# Minibinder design against an HTH tetR-type domain-containing protein

The target was an HTH tetR-type domain-containing protein from Pseudomonadota.

Target sequence: MQAKEVTGKAAGVRSGKGAQRAVETSKRERVLDVAERLFAEGGFDGVSMRDIAAAAEVGLPLIVYHFETKMGLYRALFERRKTVLDTRLGLLREPVAAGEDPLEHIVRAFVLPVMQIQNTESGLAYAKLVAREASDPREVERGIVAAYFDPFAAEFIGAIRKTLPGHSANYAHWAYLFAVGALVMSVFDSRIERISGGKVKAGALKRKAEHLVTFITAGIRAGATADERTSAG

Starting minibinder: GHFSKEELQKVIDELKDLRRKYAKKMKKVDKDDDDKKEKIIKDFWEELEELFDEHDDIIEELLDNEDNDFSFSDIFKFLD

Structure prediction before any mutation:
Amino acid sequence: MQAKEVTGKAAGVRSGKGAQRAVETSKRERVLDVAERLFAEGGFDGVSMRDIAAAAEVGLPLIVYHFETKMGLYRALFERRKTVLDTRLGLLREPVAAGEDPLEHIVRAFVLPVMQIQNTESGLAYAKLVAREASDPREVERGIVAAYFDPFAAEFIGAIRKTLPGHSANYAHWAYLFAVGALVMSVFDSRIERISGGKVKAGALKRKAEHLVTFITAGIRAGATADERTSAG
Amino acid sequence: GHFSKEELQKVIDELKDLRRKYAKKMKKVDKDDDDKKEKIIKDFWEELEELFDEHDDIIEELLDNEDNDFSFSDIFKFLD
């Protein structure tokens, strides 16, 4: 499917208040799309609102009108993308199919929607933005991870813990941390294409997702076994 | 911050003066006269953009400073 929007604006845009609001809404969304790409590439500190205004081809006052501050614009990016988190949580909450591994079910819910959104340029930009924010030492100053991702994390950690009976909550937290690390690196890293001499393509999202689910699932299970041995000894 | 509180406040006052100017103009316009309303709004945006350009560095500091008491939303109140 082509990513290009095929529906243009209707003729007669001069007809009044409804057309003005549609144009303003279109500019607001363009600002968000541009900001998402720029912040994904440069980080919060590396991008100014003036840079965003220039790239979006709007006046800076319009961005200020919609978002007030750079932090307000940044937060709005995560707010509009809550549906990605909702999708992951929705998959997590689905009943485990007969014969399906409960831990693999959790890992698939964690990984697959993030891989799927990368099929578009805008979804890839968002995935990189989240990966950058999640790995940024200064994230606590912005409060994004706490506001949007900590509640999400708590549900996944709880689910992981339930699949590994007899394990302390401490190991489930470590398992989640390492799962995040694997996912974040998989989004950012393009070095594997260079290292493999082109044999492995960073954009082979379906195969990457399959490997990542297998790796994380096996790693969590093996770590649970090792943790049980140490705690029992 | 690169700028004194007095330097920041001067620009804030200019922004408030601009809002007052256009809020007054908007109050004088017939409720049903959409063409005049649109022109006032267009002129406001143009003049606001000029003010932002004139005070570029101060505006950037105001937009980055989460601790200041000034809210840019106040400048746009008359547009509802």

All structures and outcomes described here are a structural model's predictions, unverified by measurement.

## F52Y

For predicted binding, F52Y was severely detrimental compared with the starting design. Phe52, in the binder's helix 2, had rested against the target's Leu60, Pro61 and Val64. Tyrosine kept Leu60 and Pro61 but lost Val64, and the binder's Leu63 came away from the target's Met49. This nonpolar patch probably had neither room nor a hydrogen-bond partner for the added hydroxyl.

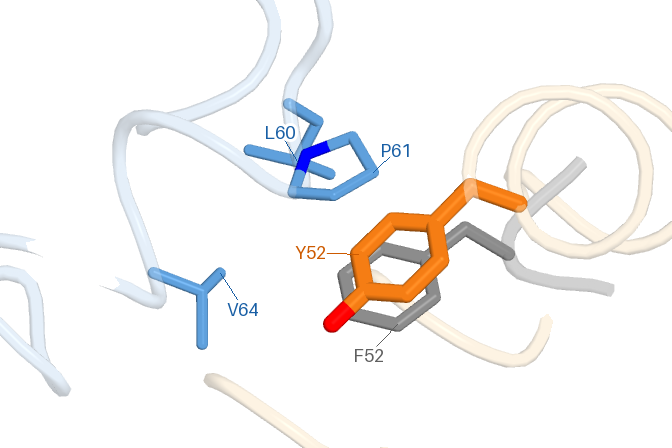
F52Y beside the target's Leu60, Pro61 and Val64, with the old side chain in gray, the new one in orange and target residues in blue. The close-ups each come from a single predicted structure, whose polar contacts are dashed; the text follows the consensus of the predictions, so the two can differ.

## L48F and S71Y

The variant carrying L48F and S71Y was expected to bind far more loosely than the incumbent, still the starting design. In the binder, Leu48 of helix 2 had lain against the target's Pro61, while Ser71, in a loop, only grazed the target's Glu68. The model could not place the variant reliably. Either larger ring might have crowded the interface, but their effects could not be separated.

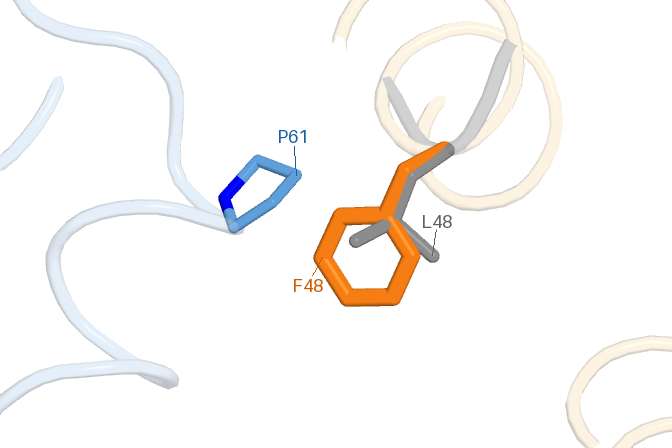
L48F near the target's Pro61, with the variant overlaid on the earlier design's pose.

## F76E

F76E made the binder's predicted hold on the target much worse. Phe76, in helix 4, had covered the target's Val64 and Tyr65, and with glutamate no dependable binding arrangement emerged. Putting a charge in place of a ring that shielded hydrophobic surface was probably costly.

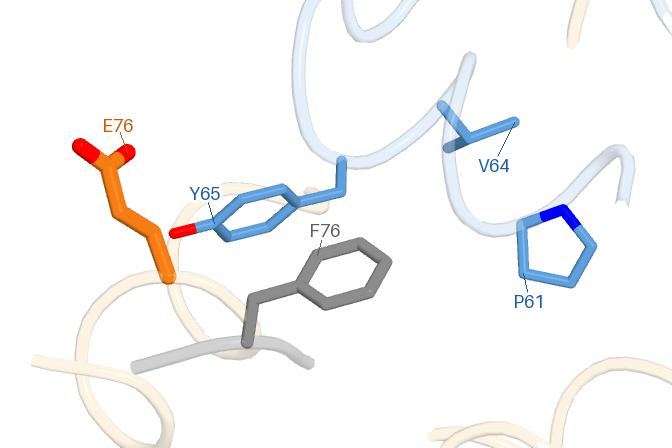
F76E with the target's Pro61, Val64 and Tyr65, the variant superimposed on the earlier design's pose.

## F52S

As far as modelled binding went, F52S was highly detrimental, and the variant's position on the target became uncertain. Serine was presumably too small and polar to cover the target's Leu60, Pro61 and Val64. Together with the tyrosine result, this suggested that the site was sensitive to both shape and polarity.

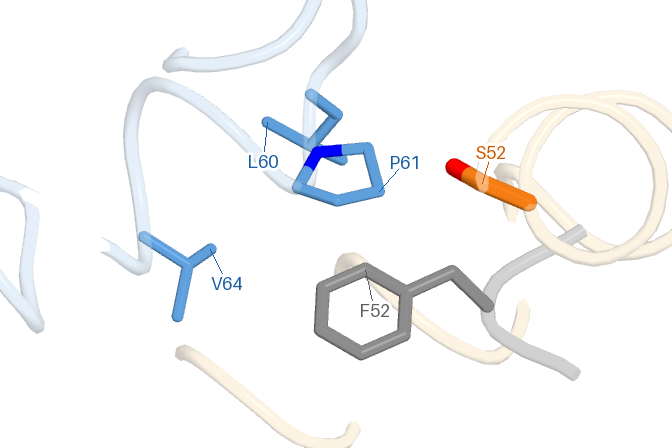
F52S beside the target's Leu60, Pro61 and Val64.

## F72W

The F72W variant was predicted to bind more tightly than the incumbent, and replaced it. Phe72, in the binder's helix 4, had contacted the target's Val64; tryptophan kept that contact and extended to Glu68. Elsewhere, the binder's Leu63 gained a backbone-to-backbone hydrogen bond with the target's Lys70, and its Leu79 settled against the target's Tyr65. The binder's Ser73 gave up its hydrogen bond to Glu68. The broader ring and the accompanying adjustments apparently outweighed that loss.

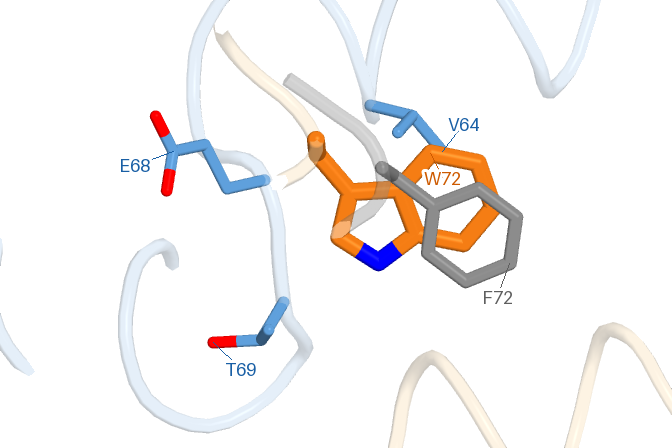
F72W with the target's Val64, Glu68 and Thr69.

## L18T and E49Q

L18T with E49Q left predicted binding about the same as that of the F72W incumbent, and neither was kept. Position 18, in the binder's helix 1, had no persistent target contact with either residue. In helix 2, Gln49 lay against the target's Pro61 just as Glu49 had, suggesting that this contact did not need the charge.

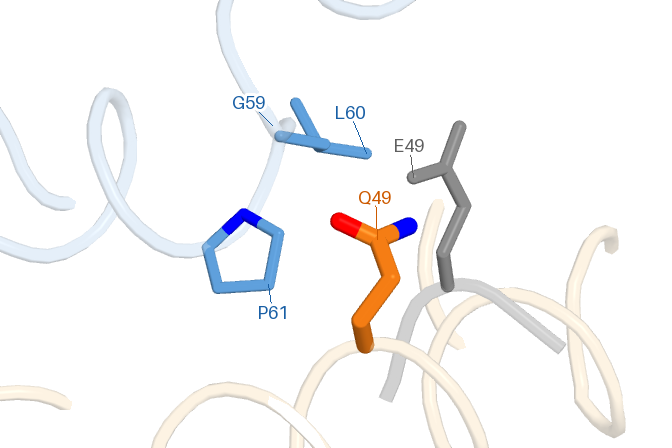
E49Q near the target's Gly59, Leu60 and Pro61.

## D64P

D64P was detrimental to predicted binding. Asp64, in the binder's helix 3, had only brushed the target's Lys70, and proline made no lasting contact. The larger change was next door: the binder's Leu63 lost the target's Met49 and Leu60, along with its backbone hydrogen bond to Lys70. Proline restricts the backbone and lacks an amide hydrogen, so it plausibly distorted the helix and displaced this neighbor.

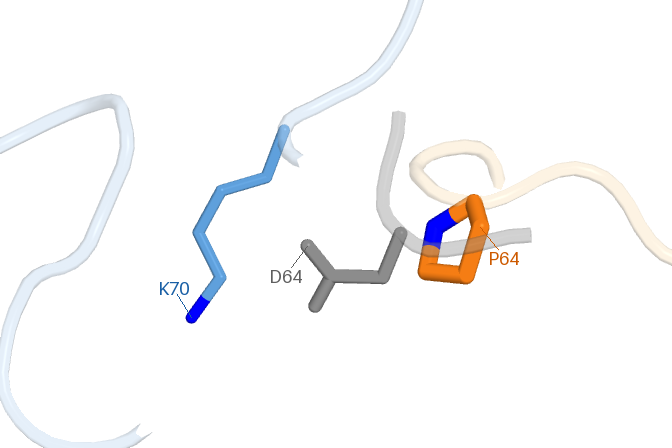
D64P beside the target's Lys70.

## E60D

The E60D variant was computed to be on par with the incumbent and was not retained. Glu60, in the binder's helix 3, had been in marginal contact with the target's Ser48. The shorter aspartate lay against the target's Arg50 and formed a salt bridge with it, but the binder's Asp56 lost those same interactions. One carboxylate replaced another, which probably explained the lack of a net gain.

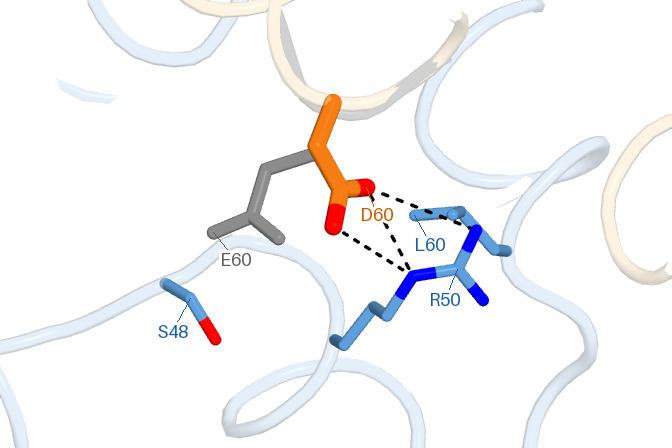
E60D with the target's Ser48, Arg50 and Leu60.

## D34N and I41L

With D34N and I41L, the binder was expected to bind about as well as before, and the incumbent stayed. Both mutations were in helix 2. Neither Asp34 nor Asn34 engaged the target consistently, and Leu41 lost the faint contact Ile41 had made with the target's Gln20. Conservative changes at this fringe seemed to matter little.

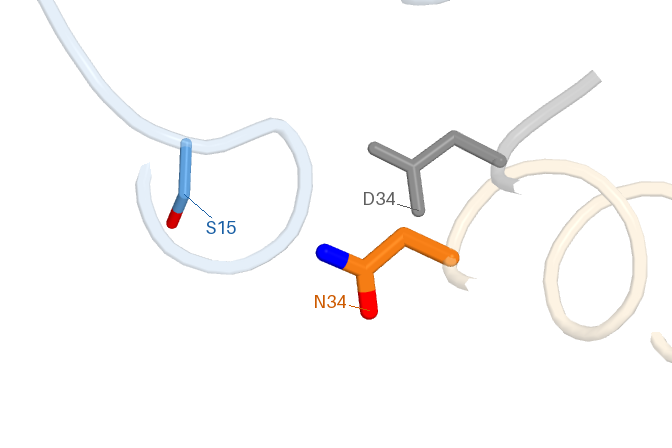
D34N near the target's Ser15.

## I59G

For modelled binding, I59G was severely detrimental. Ile59, in the binder's helix 3, had only skimmed the target's Leu60, yet the glycine variant could not be positioned with confidence. So slight a contact did not explain the result. Isoleucine may have supported the binder's own fold, which a flexible residue without a side chain could have weakened.

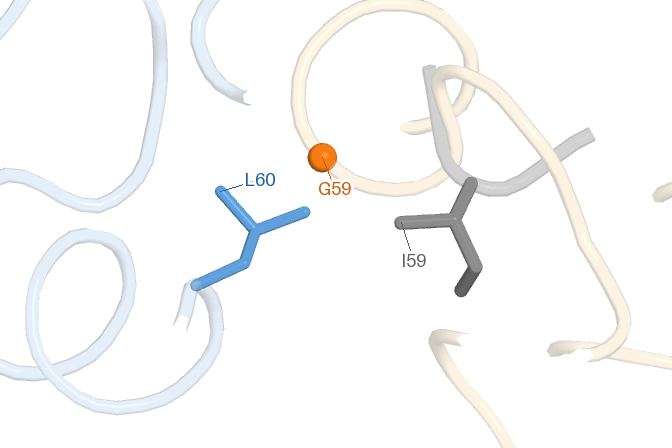
I59G near the target's Leu60, with the variant overlaid on the earlier design's pose.

## D34G and F76E

The variant combining D34G and F76E was predicted to bind far more weakly than the incumbent, and had no reliable placement. The binder's Asp34 had lacked a stable target contact, whereas Phe76 had covered the target's Val64 and Tyr65. F76E alone had already caused a similar collapse in the starting design, making it the likely cause and leaving the effect of D34G unknown.

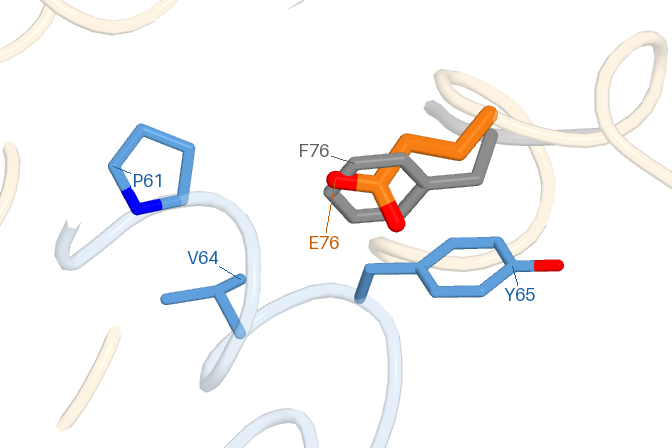
F76E with the target's Pro61, Val64 and Tyr65.

## F52L and I59F

F52L with I59F made predicted binding much worse. In the incumbent, the binder's Phe52 also had a backbone hydrogen bond to the target's Arg50. Leucine preserved that bond and the contacts with Leu60 and Pro61 but, like tyrosine, missed Val64. Phe59 lost isoleucine's light contact with the target's Leu60, and the binder's Leu63 lost Leu60 too. A new backbone hydrogen bond between the binder's Ser73 and the target's Glu68 did not compensate. Poorer hydrophobic fit was the likely reason, though either mutation could have been responsible.

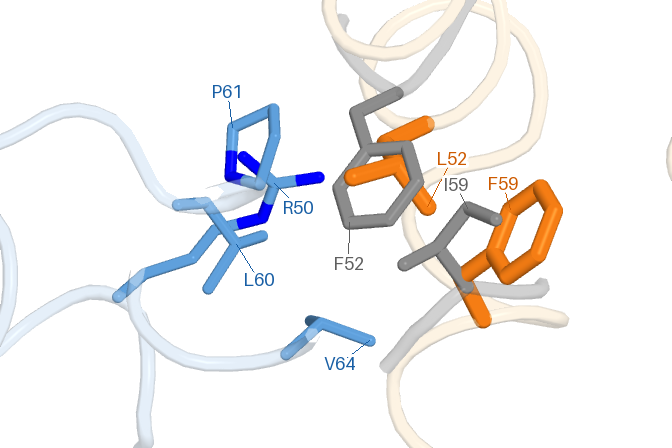
F52L and I59F with the target's Arg50, Leu60, Pro61 and Val64.

## F52Q and D53N

Together, F52Q and D53N were highly detrimental to computed binding, leaving no trustworthy model of the complex. Glutamine put a polar group where the binder's Phe52 had met the target's Leu60, Pro61 and Val64. Asparagine removed the charge with which the neighboring Asp53 had formed a salt bridge to the target's Arg50. The outcome matched the other changes at position 52, so it did not establish the salt bridge's value.

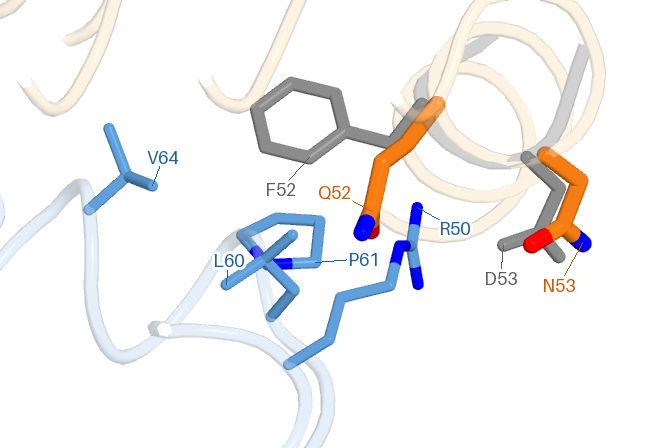
F52Q and D53N with the target's Arg50, Leu60, Pro61 and Val64, the variant superimposed on the earlier design's pose.

## E38T and D64W

The variant with E38T and D64W was expected to bind far more loosely than the incumbent. In the binder's helix 2, position 38 exchanged a glancing contact with the target's Gly16 for one with Gln20. Trp64 pressed against the target's Phe44 and Lys70, yet the binder's Leu63 lost its backbone hydrogen bond to Lys70. That bond had also disappeared with D64P, hinting that it mattered more than the added contact, although E38T could not be excluded as a cause.

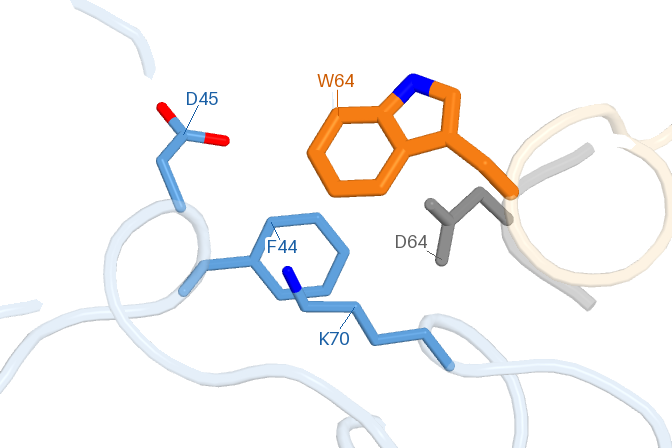
D64W with the target's Phe44, Asp45 and Lys70.

## W45F and E60D

W45F with E60D improved predicted binding, and this variant became the incumbent. In the binder's helix 2, Phe45 retained tryptophan's contacts with the target's Pro61, Leu62 and Tyr65. Asp60 again took over the target's Arg50 from the binder's Asp56. Since E60D alone had been neutral, the gain probably came from W45F, by itself or in concert with E60D. The smaller ring may have fitted more comfortably, but the unchanged partners did not show why.

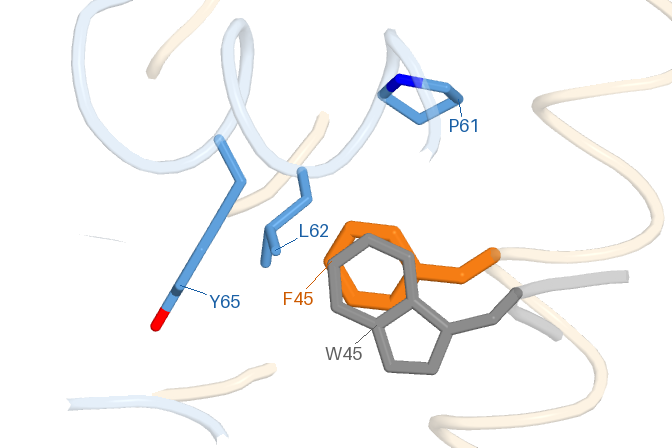
W45F with the target's Pro61, Leu62 and Tyr65.

## The resulting design

The best design carried W45F, E60D and F72W. It was predicted to bind far better than the start, with a confidently modelled interface.

Final minibinder: GHFSKEELQKVIDELKDLRRKYAKKMKKVDKDDDDKKEKIIKDFFEELEELFDEHDDIIDELLDNEDNDFSWSDIFKFLD

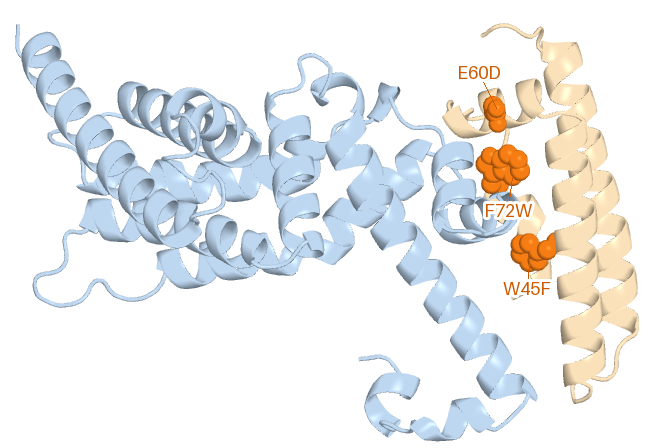
The final complex, with the target in pale blue, the binder in pale orange and side chains that differ from the start as orange spheres.

## What the target wants from a binder

The predictions favored hydrophobic coverage of the target's Leu60, Pro61, Leu62, Val64 and Tyr65. On the binder, that meant phenylalanine at 52, where every replacement tried came with a large loss, and at 76, where glutamate was poorly tolerated. Tryptophan was preferred at 72, spanning the target's Val64 and Glu68, and phenylalanine at 45, at least alongside Asp60. The binder's Leu48 and Leu79 completed the cover, while Leu63 met the target's Met49, Leu60 and Val64 and bonded to the backbone of Lys70.

Around this core, the modelled interface paired acidic side chains with target arginines: the binder's Asp53 and Asp60 with Arg50, and its Glu66, which was never varied, with Arg75. Binder positions 18, 34, 41 and 49 tolerated the substitutions L18T, D34N, I41L and E49Q, tested in pairs.

The predictions argued against polar or charged groups at binder positions 52 and 76, glycine at 59 and proline at 64. Added bulk at 48, 59, 64 or 71 was also suspect, though each was tested only alongside another mutation. Above all, they favored preserving the fit of Phe52 and Leu63 over adding contacts that disturbed it.